The target is an SRPBCC family protein from a Gammaproteobacteria bacterium.

Target sequence: MKKLDMQTTVEASPEDVWKLIGGFNTLPDWHPLVQKSDLERGGVMRRLSLLGGGSIVERLEHFSNNDRVYTYSIIDAPLPVRNFVATLKVREGKDGKGSIIEWASEFEPAAGVSESDAAKSIEEVYKSGLENLRKLFGGR

Starting binder sequence: SEEEEERIKKRLEEYARETAEEYGMDEDFVLIFARLLLFVYPGESYEFYVEAVKEMAEIQQEKAEERQ

Co-folded model of the target and the binder:
């Protein structure tokens, strides 16, 4: 089981950050790979349409506005992982200033894929999204 | 082949830097996105990746204009 935990600090408040990233259907608004998100099965699934024509299907496992966190799993994706679960969380920054955005996951490599290669693919997805959030909300 | 893949990667990274300058975007942001494409869509042509990077840059520019 491989674990990733990536985070970034931004200047915007947790409330403002969560308004953008806290909706299960809002990924296209902030992740540069994602063109569209369609909710399915009463909102428990999201179907993501990607730049380049690919798609990802994910299931919502846990959601809390109060804790500014949600957890999801991958049902189908062009990523070399299996048994994938991830958590997106926003919390107050150091000394009550700004926000920390944390994107964490646990997974295993797909058959025939090294753990290093699987981890790198997920790391690039998180880097791309988090870098865009730093641009949008002011951060380092 | 591995040689062809490395050649495509180097060309794409150069294109990403040029695109970042052209669109006034952060260089690291565009480079990270280009590398992500190589992981998500392995084995595609150079032209495929270039079109995706350009489309991303155009979408980001459009979104920035809408916020103004």
């Amino acid at each position: 089981m491989k674990k990733l935990d990536m985070q970034t600090t931004v200047e915007a408040s947790p409330e403002d950050v969560w308004k953008l990233i806290g909706g299960f259907n809002t990924l296209p608004d902030w992740h540069p790979l994602v063109q569209k998100s369609d909710l399915e099965r009463g909102g428990v699934m999201r179907r993501l349409s990607l730049l380049g024509g690919g798609s990802i299907v994910e299931r919502l496992e846990h959601f809390s506005n109060n804790d500014r966190v949600y957890t999801y799993s991958i049902i189908d994706a062009p990523l070399p992982v299996r048994n994938f679960v991830a958590t997106l969380k926003v919390r107050e920054g150091k000394d009550g200033k700004g926000s920390i955005i944390e994107w964490a996951s646990e997974f295993e490599p797909a058959a025939g894929v090294s753990e290093s290669d699987a981890a790198k693919s997920i790391e690039e997805v998180y880097k791309s999204g988090l870098e865009n959030l730093r641009k949008l909300f002011g951060g380092r | 082949s591995e040689e062809e893949e490395e050649r495509i990667k180097k060309r794409l990274e150069e294109y990403a830097r040029e695109t970042a300058e052209e669109y006034g975007m952060d260089e690291d942001f565009v480079l990270i996105f280009a590398r992500l494409l190589l992981f998500v869509y392995p084995g595609e042509s150079y032209e495929f990746y270039v079109e995706a990077v350009k489309e991303m840059a155009e979408i980001q520019q459009e979104k920035a204009e809408e916020r103004q």

All structures and binding outcomes here are predictions from a modelled interface, not measurements.

## Step 1: L36 and M56

The double replacement L36A/M56A gave a predicted loss against the starting design. In the binder's helix 2, L36 had packed against target L33, E124 and V125, while M56 in helix 3 had rested on target L51. With both cut back to alanine, the binder could not be placed reliably on the target. Lost hydrophobic contact is the likely cause, though the cost cannot be divided between the two positions.

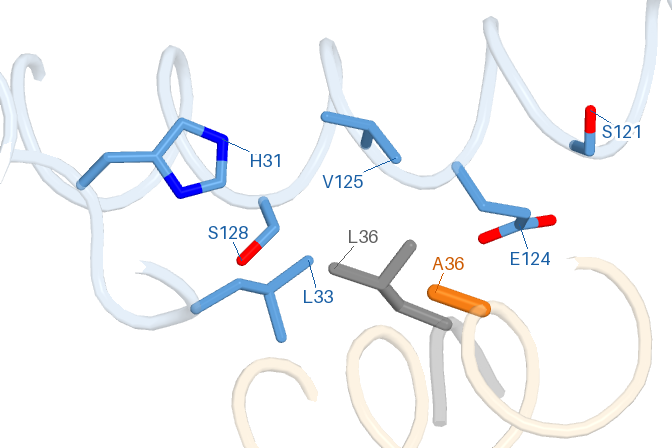
Binder L36A near target L33, E124 and V125, with the old side chain in gray, the new one in orange and target residues in blue. Dashes in these pictures mark polar contacts in a single prediction; a bond that most other predictions lack is treated as absent in the text.

## Step 2: V40 and K63

With V40W/K63Y, predicted affinity fell below that of the start. Binder V40, in helix 2, had only grazed target L33, L50, P78 and L79, and K63, in helix 3, had hydrogen-bonded to the backbone of target P28. No dependable binding mode emerged. Tryptophan may have been too large for the space by those loops, or tyrosine unable to reproduce the lysine's bond.

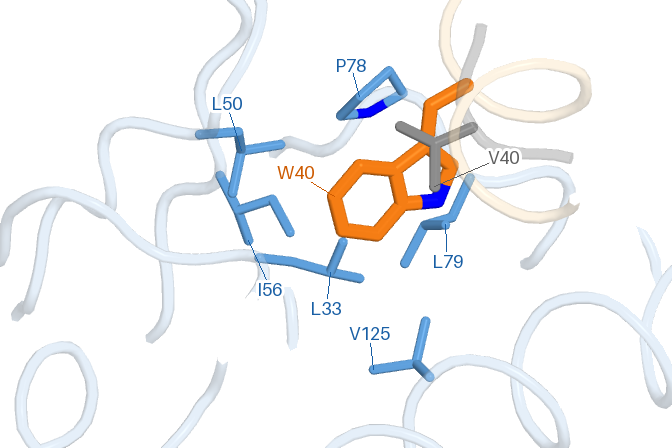
Binder V40W among target L33, L50, P78 and L79.

## Step 3: F29

F29Y on its own brought a predicted loss. This helix 2 phenylalanine had lain against target P32, E131 and N132, and the tyrosine variant had no well-defined position on the target. The two side chains differ only by a hydroxyl, which suggests that the ring tip had little room or no suitable partner for a polar group.

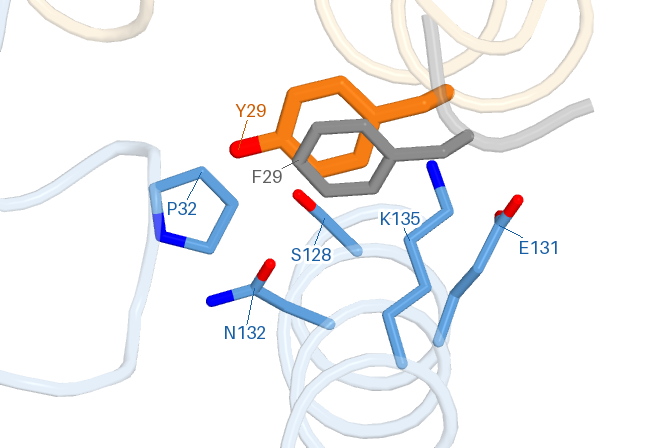
Binder F29Y beside target P32, E131 and N132.

## Step 4: F29 and Q60

Predicted affinity also fell for F29Y/Q60F, again made from the starting design. Binder Q60, in helix 3, had been at the edge of contact with target P32 and N132, both partners of binder F29. A phenylalanine there did not make up for the tyrosine, and the modelled complex was too uncertain to show what it did by itself.

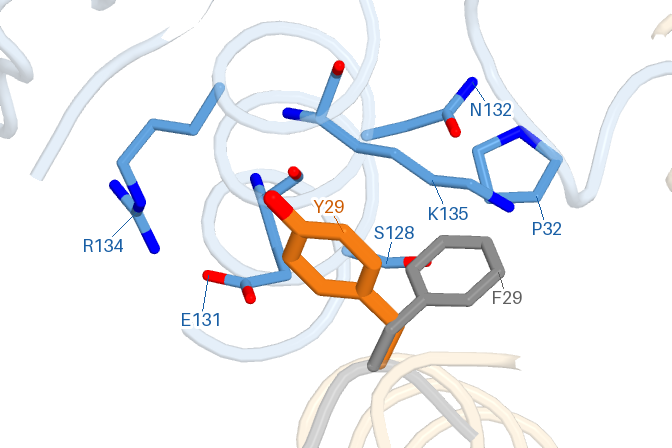
Binder F29Y near target P32, E131 and N132, with the variant superimposed on the earlier design's pose.

## Step 5: F33

The single replacement F33Y produced a predicted loss. From helix 2, binder F33 had contacted P32, L33 and L51, a nonpolar patch on the target's loops. The variant gave no trustworthy structure of the complex, but a plausible reading is that a hydroxyl on a rigid ring could neither find a partner in this patch nor turn away from it.

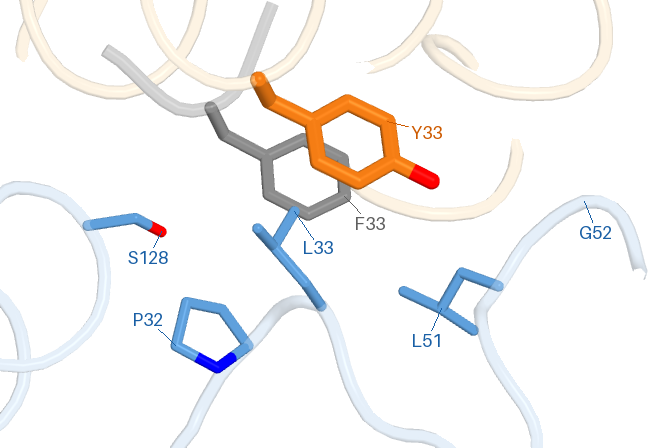
Binder F33Y with target P32, L33 and L51.

## Step 6: F39 and M56

F39A/M56A lowered predicted affinity relative to the start. Binder F39, in helix 2, had covered target K120, S121 and E124, and binder M56 had touched target L51. Without those side chains the docking became uncertain. M56A had now appeared in two losing pairs, which hints that the methionine mattered, although it was never replaced alone.

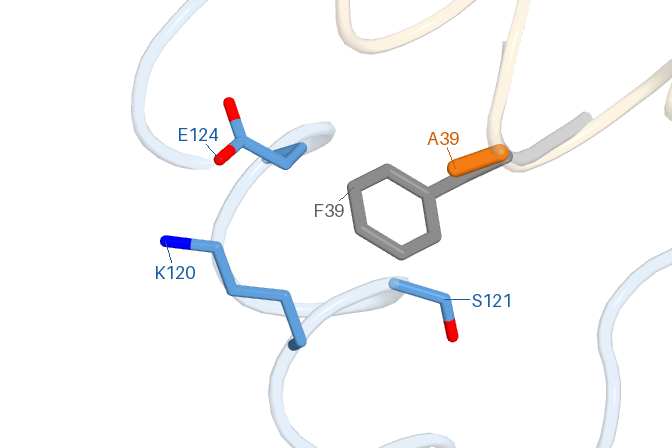
Binder F39A opposite target K120, S121 and E124, with the variant overlaid on the earlier design's pose.

## Step 7: F48

A predicted loss followed F48L, in the binder's helix 3. The phenylalanine had lain over target G52, and with leucine no convincing arrangement was found. Glycine leaves its backbone exposed, so a flat ring may cover it better than a branched aliphatic side chain can.

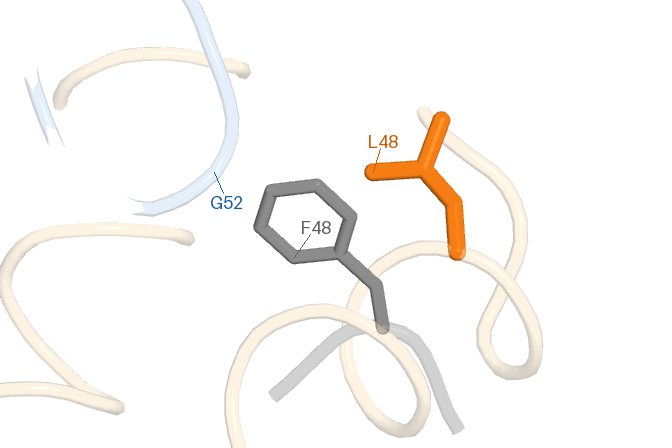
Binder F48L next to target G52.

## Step 8: R35 and F39

The helix 2 pair R35K/F39M came out as a predicted loss. Binder R35 had just brushed target E124, and F39 had leaned on target K120, S121 and E124. The replacements preserved positive charge at one position and hydrophobicity at the other, yet the binder's placement was unresolved. The contacts do not explain this result.

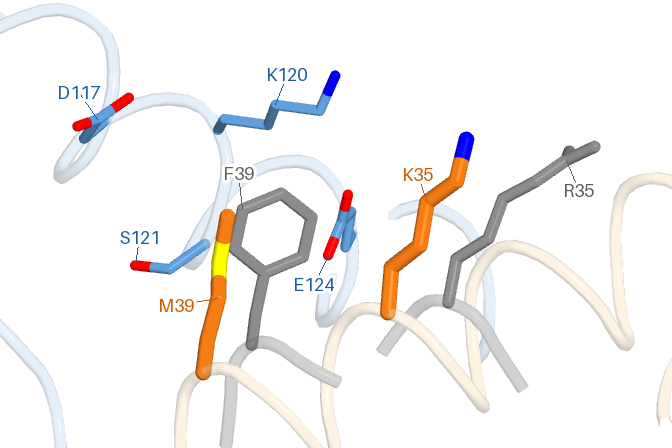
Binder R35K/F39M facing target D117, K120, S121 and E124.

## Step 9: L36 and F39

Predicted affinity fell with L36Y/F39N, leaving the start as the best design so far. Binder L36 had fitted against target L33, E124 and V125, with F39 next along the same target helix. The new contacts could not be modelled reliably. Tyrosine may have crowded the leucine's site, but the asparagine could have contributed too.

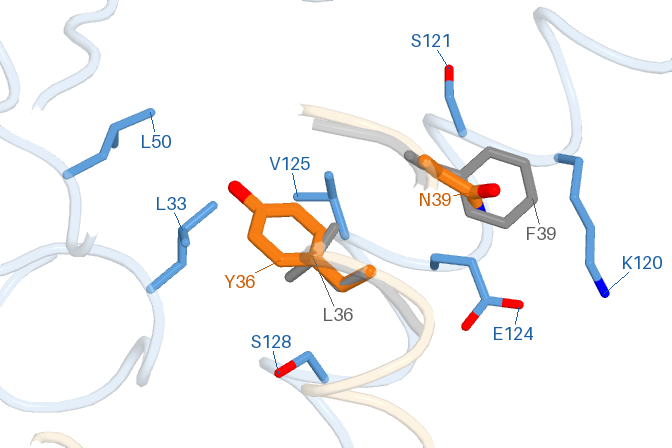
Binder L36Y/F39N near target L33, S121, E124 and V125, with the variant placed on the earlier design's pose.

## Step 10: F33 and Y41

F33L/Y41H left predicted affinity about level, and was not carried forward. The new leucine retained target P32 and L51 but lost target L33, while binder L37 gained contact with target L51. In the binder's loop, Y41 had hydrogen-bonded to the backbone of target L51 and G54 and packed along L51, G52 and G54. Histidine kept the bond to L51 and lay against target G52 and G53. The smaller side chains apparently preserved enough of the fit, though opposing effects could have cancelled.

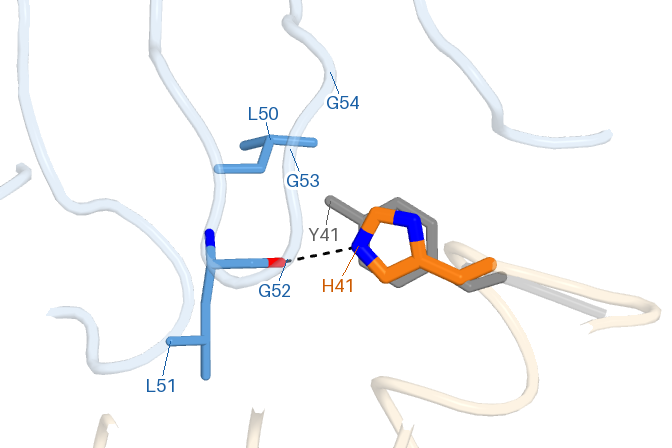
Binder Y41H along target L51, G52, G53 and G54.

## Step 11: F33

F33R made little difference to predicted affinity, so the starting design stayed in place. Arginine still packed against target P32 and L51, presumably through its aliphatic stem, but not against target L33. The binder also shifted: its L36 reached target P32, its L37 met target L51, and its K63 bonded to the backbone of target Q35. Binder F29 left target P32 and E131, and binder D26 moved away from the like charge of E131. These changes seem to have roughly balanced.

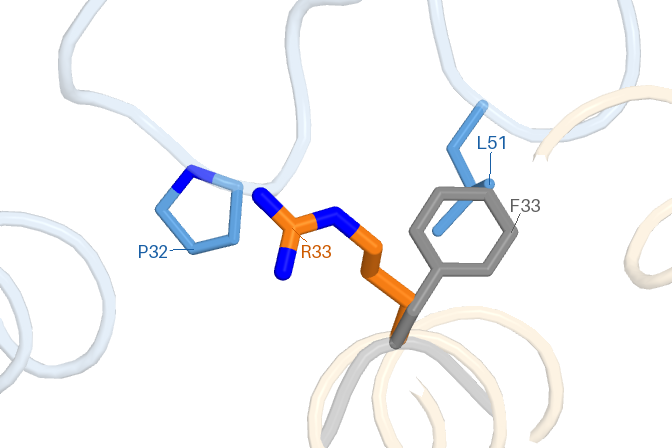
Binder F33R beside target P32 and L51, with the old binder superimposed on the new pose.

## Step 12: I32

I32N gave a large predicted gain and became the best design so far. In helix 2, the isoleucine had packed against target K127, S128 and E131, all polar or charged. Asparagine kept the contact with K127 and formed a hydrogen bond to E131, while binder K63 lost its bond to target P28. The amide probably suited this stretch of target helix because it offered the carboxylate a partner, whereas isoleucine could only shield it from water.

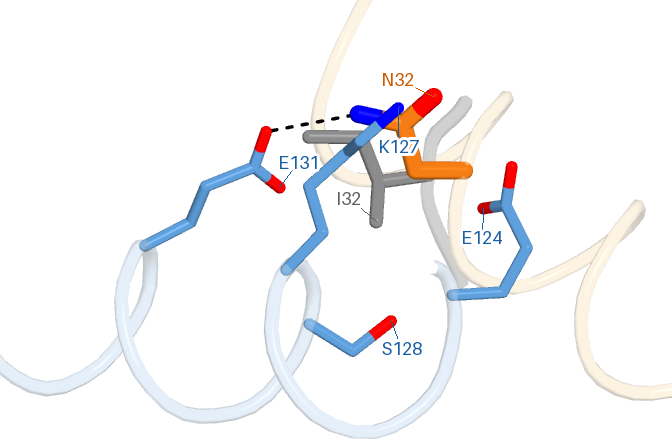
Binder I32N against target K127, S128 and E131.

## Step 13: E55 and Q60

Adding E55R/Q60M to the I32N design made predicted affinity fall sharply. Binder E55, in helix 3, had hydrogen-bonded to target Q35 and packed against target L51. Arginine lost the bond and scarcely reached L51. Binder position 60 stayed peripheral, with glutamine skimming target P32 and N132 and methionine only N132. The contacts point toward E55R as the more damaging replacement, but the two were not separated.

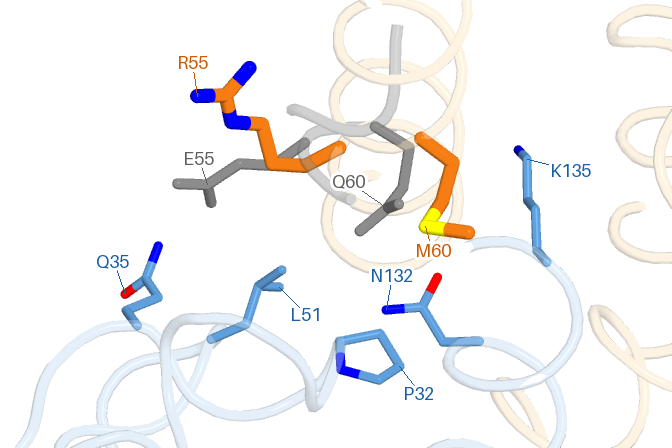
Binder E55R/Q60M with target P32, Q35, L51 and N132.

## Step 14: F39 and F48

Predicted affinity rose with F39A/F48H, and both replacements joined I32N in the best design so far. Histidine stayed over target G52, as phenylalanine had, and added a hydrogen bond to its backbone. Alanine kept only target E124 from the former K120, S121 and E124 patch. Elsewhere, binder I59 met target L51, binder K63 regained its bond to target P28, and binder V40 drew away from target P78.

A flat ring that can also donate a hydrogen bond plausibly suits an exposed glycine, although neither replacement can be credited alone. The result also showed that a large side chain at binder position 39 was dispensable in this background.

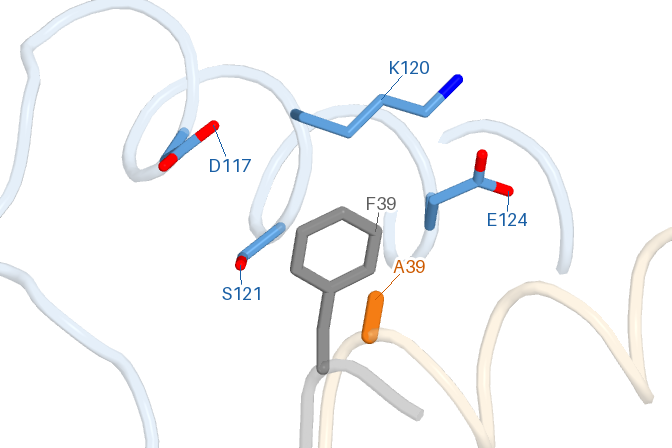
Binder F39A across from target K120, S121 and E124.

## Step 15: F33 and L37

F33N/L37E caused a large predicted loss against the best design so far. In helix 2, binder F33 had covered target P32, L33 and L51, with binder L37 lightly touching the same two leucines. The variant found no reliable seat on the target. A short amide and a carboxylate would probably both be costly to bury against this nonpolar surface.

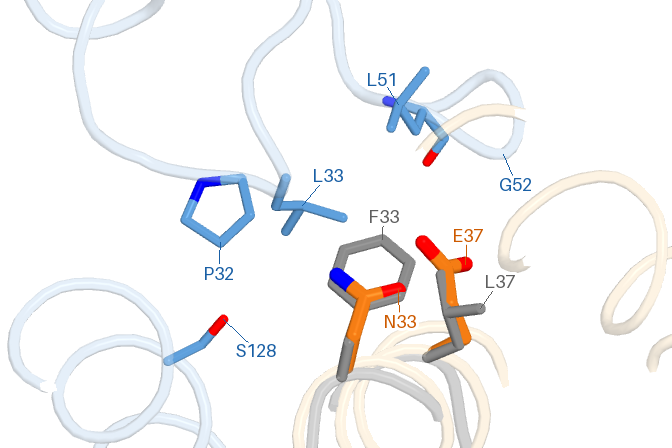
Binder F33N/L37E near target P32, L33 and L51, with the variant aligned to the earlier design's pose.

## Step 16: L36 and Y41

With L36N/Y41W, predicted affinity fell steeply. Binder L36 had supplied nonpolar contact to target L33, E124 and V125, and Y41 had bonded to the backbone of target L51 and G54. The new complex was too poorly defined to inspect. Asparagine probably weakened the hydrophobic packing, and tryptophan is bulkier than tyrosine and lacks its hydroxyl, so either or both could be responsible.

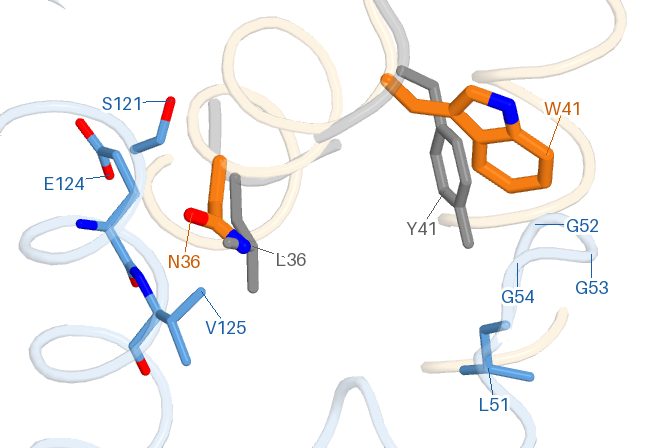
Binder L36N/Y41W with target L51, G54, E124 and V125, the variant being overlaid on the earlier design's pose.

## Step 17: H48 and A52

H48F/A52N yielded a predicted gain and became the best design so far, retaining I32N and F39A. The restored phenylalanine packed against target G52 but gave up the histidine's backbone hydrogen bond. One turn along helix 3, binder A52 had hardly touched target L51 and G52, and asparagine now bonded to the G52 backbone. Binder E55 lost its bond to target Q35, so that bond was apparently not essential. Dividing packing and hydrogen bonding between two residues may have worked better than relying on histidine for both.

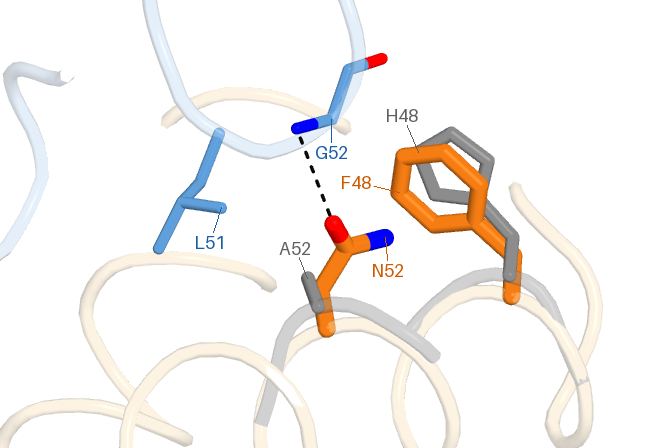
Binder H48F/A52N beside target L51 and G52.

## Step 18: N32 and F33

The neighboring replacements N32H/F33V led to a large predicted loss and were not kept. Binder N32 had packed against target K127 and E131 and hydrogen-bonded to the latter, while F33 had spanned target P32, L33 and L51. The variant's orientation on the target was uncertain. Histidine may have missed the amide's bonding geometry, and valine, which is short and less favorable in helices, may have fallen short of the nonpolar patch.

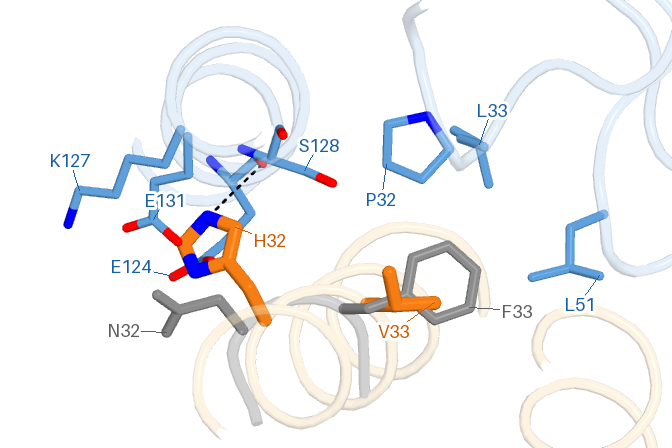
Binder N32H/F33V with target P32, L33, L51, K127 and E131.

## The overall best design

The best design came from step 17. It differed from the start by I32N/F39A/A52N, with a large predicted gain and a confidently modelled interface.

Final binder sequence: SEEEEERIKKRLEEYARETAEEYGMDEDFVLNFARLLLAVYPGESYEFYVENVKEMAEIQQEKAEERQ

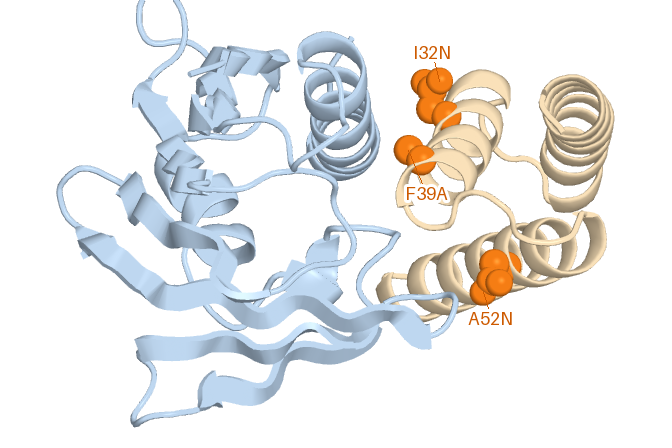
The whole final complex, with the target in pale blue, the binder in pale orange and the side chains of I32N/F39A/A52N as orange spheres.

## What this target wants from a binder

The predictions favor a nonpolar center on binder helix 2, with F29 against target P32, F33 over target P32, L33 and L51, and L36 against target L33 and V125. Tyrosine was disfavored at binder positions 29 and 33. Position 33 appears to need nonpolar reach more than aromaticity, since arginine alone and leucine in a pair were tolerated, whereas pairs containing asparagine or valine were not. Every pair that replaced L36 gave a predicted loss.

Beside that center, the predictions favor hydrogen-bonding partners. The clearest case is asparagine at binder position 32, facing target E131. Along the target's L51 to G54 segment, they favor binder Y41 and N52 bonding to the backbone, with a flat ring rather than leucine at position 48. Binder position 39 can be as small as alanine.

On the weaker evidence of paired replacements, the predictions also favor keeping binder E55 and M56 against target L51 and binder K63 near the backbone of target P28, and avoiding tryptophan at binder positions 40 and 41, glutamate at 37 and arginine at 55.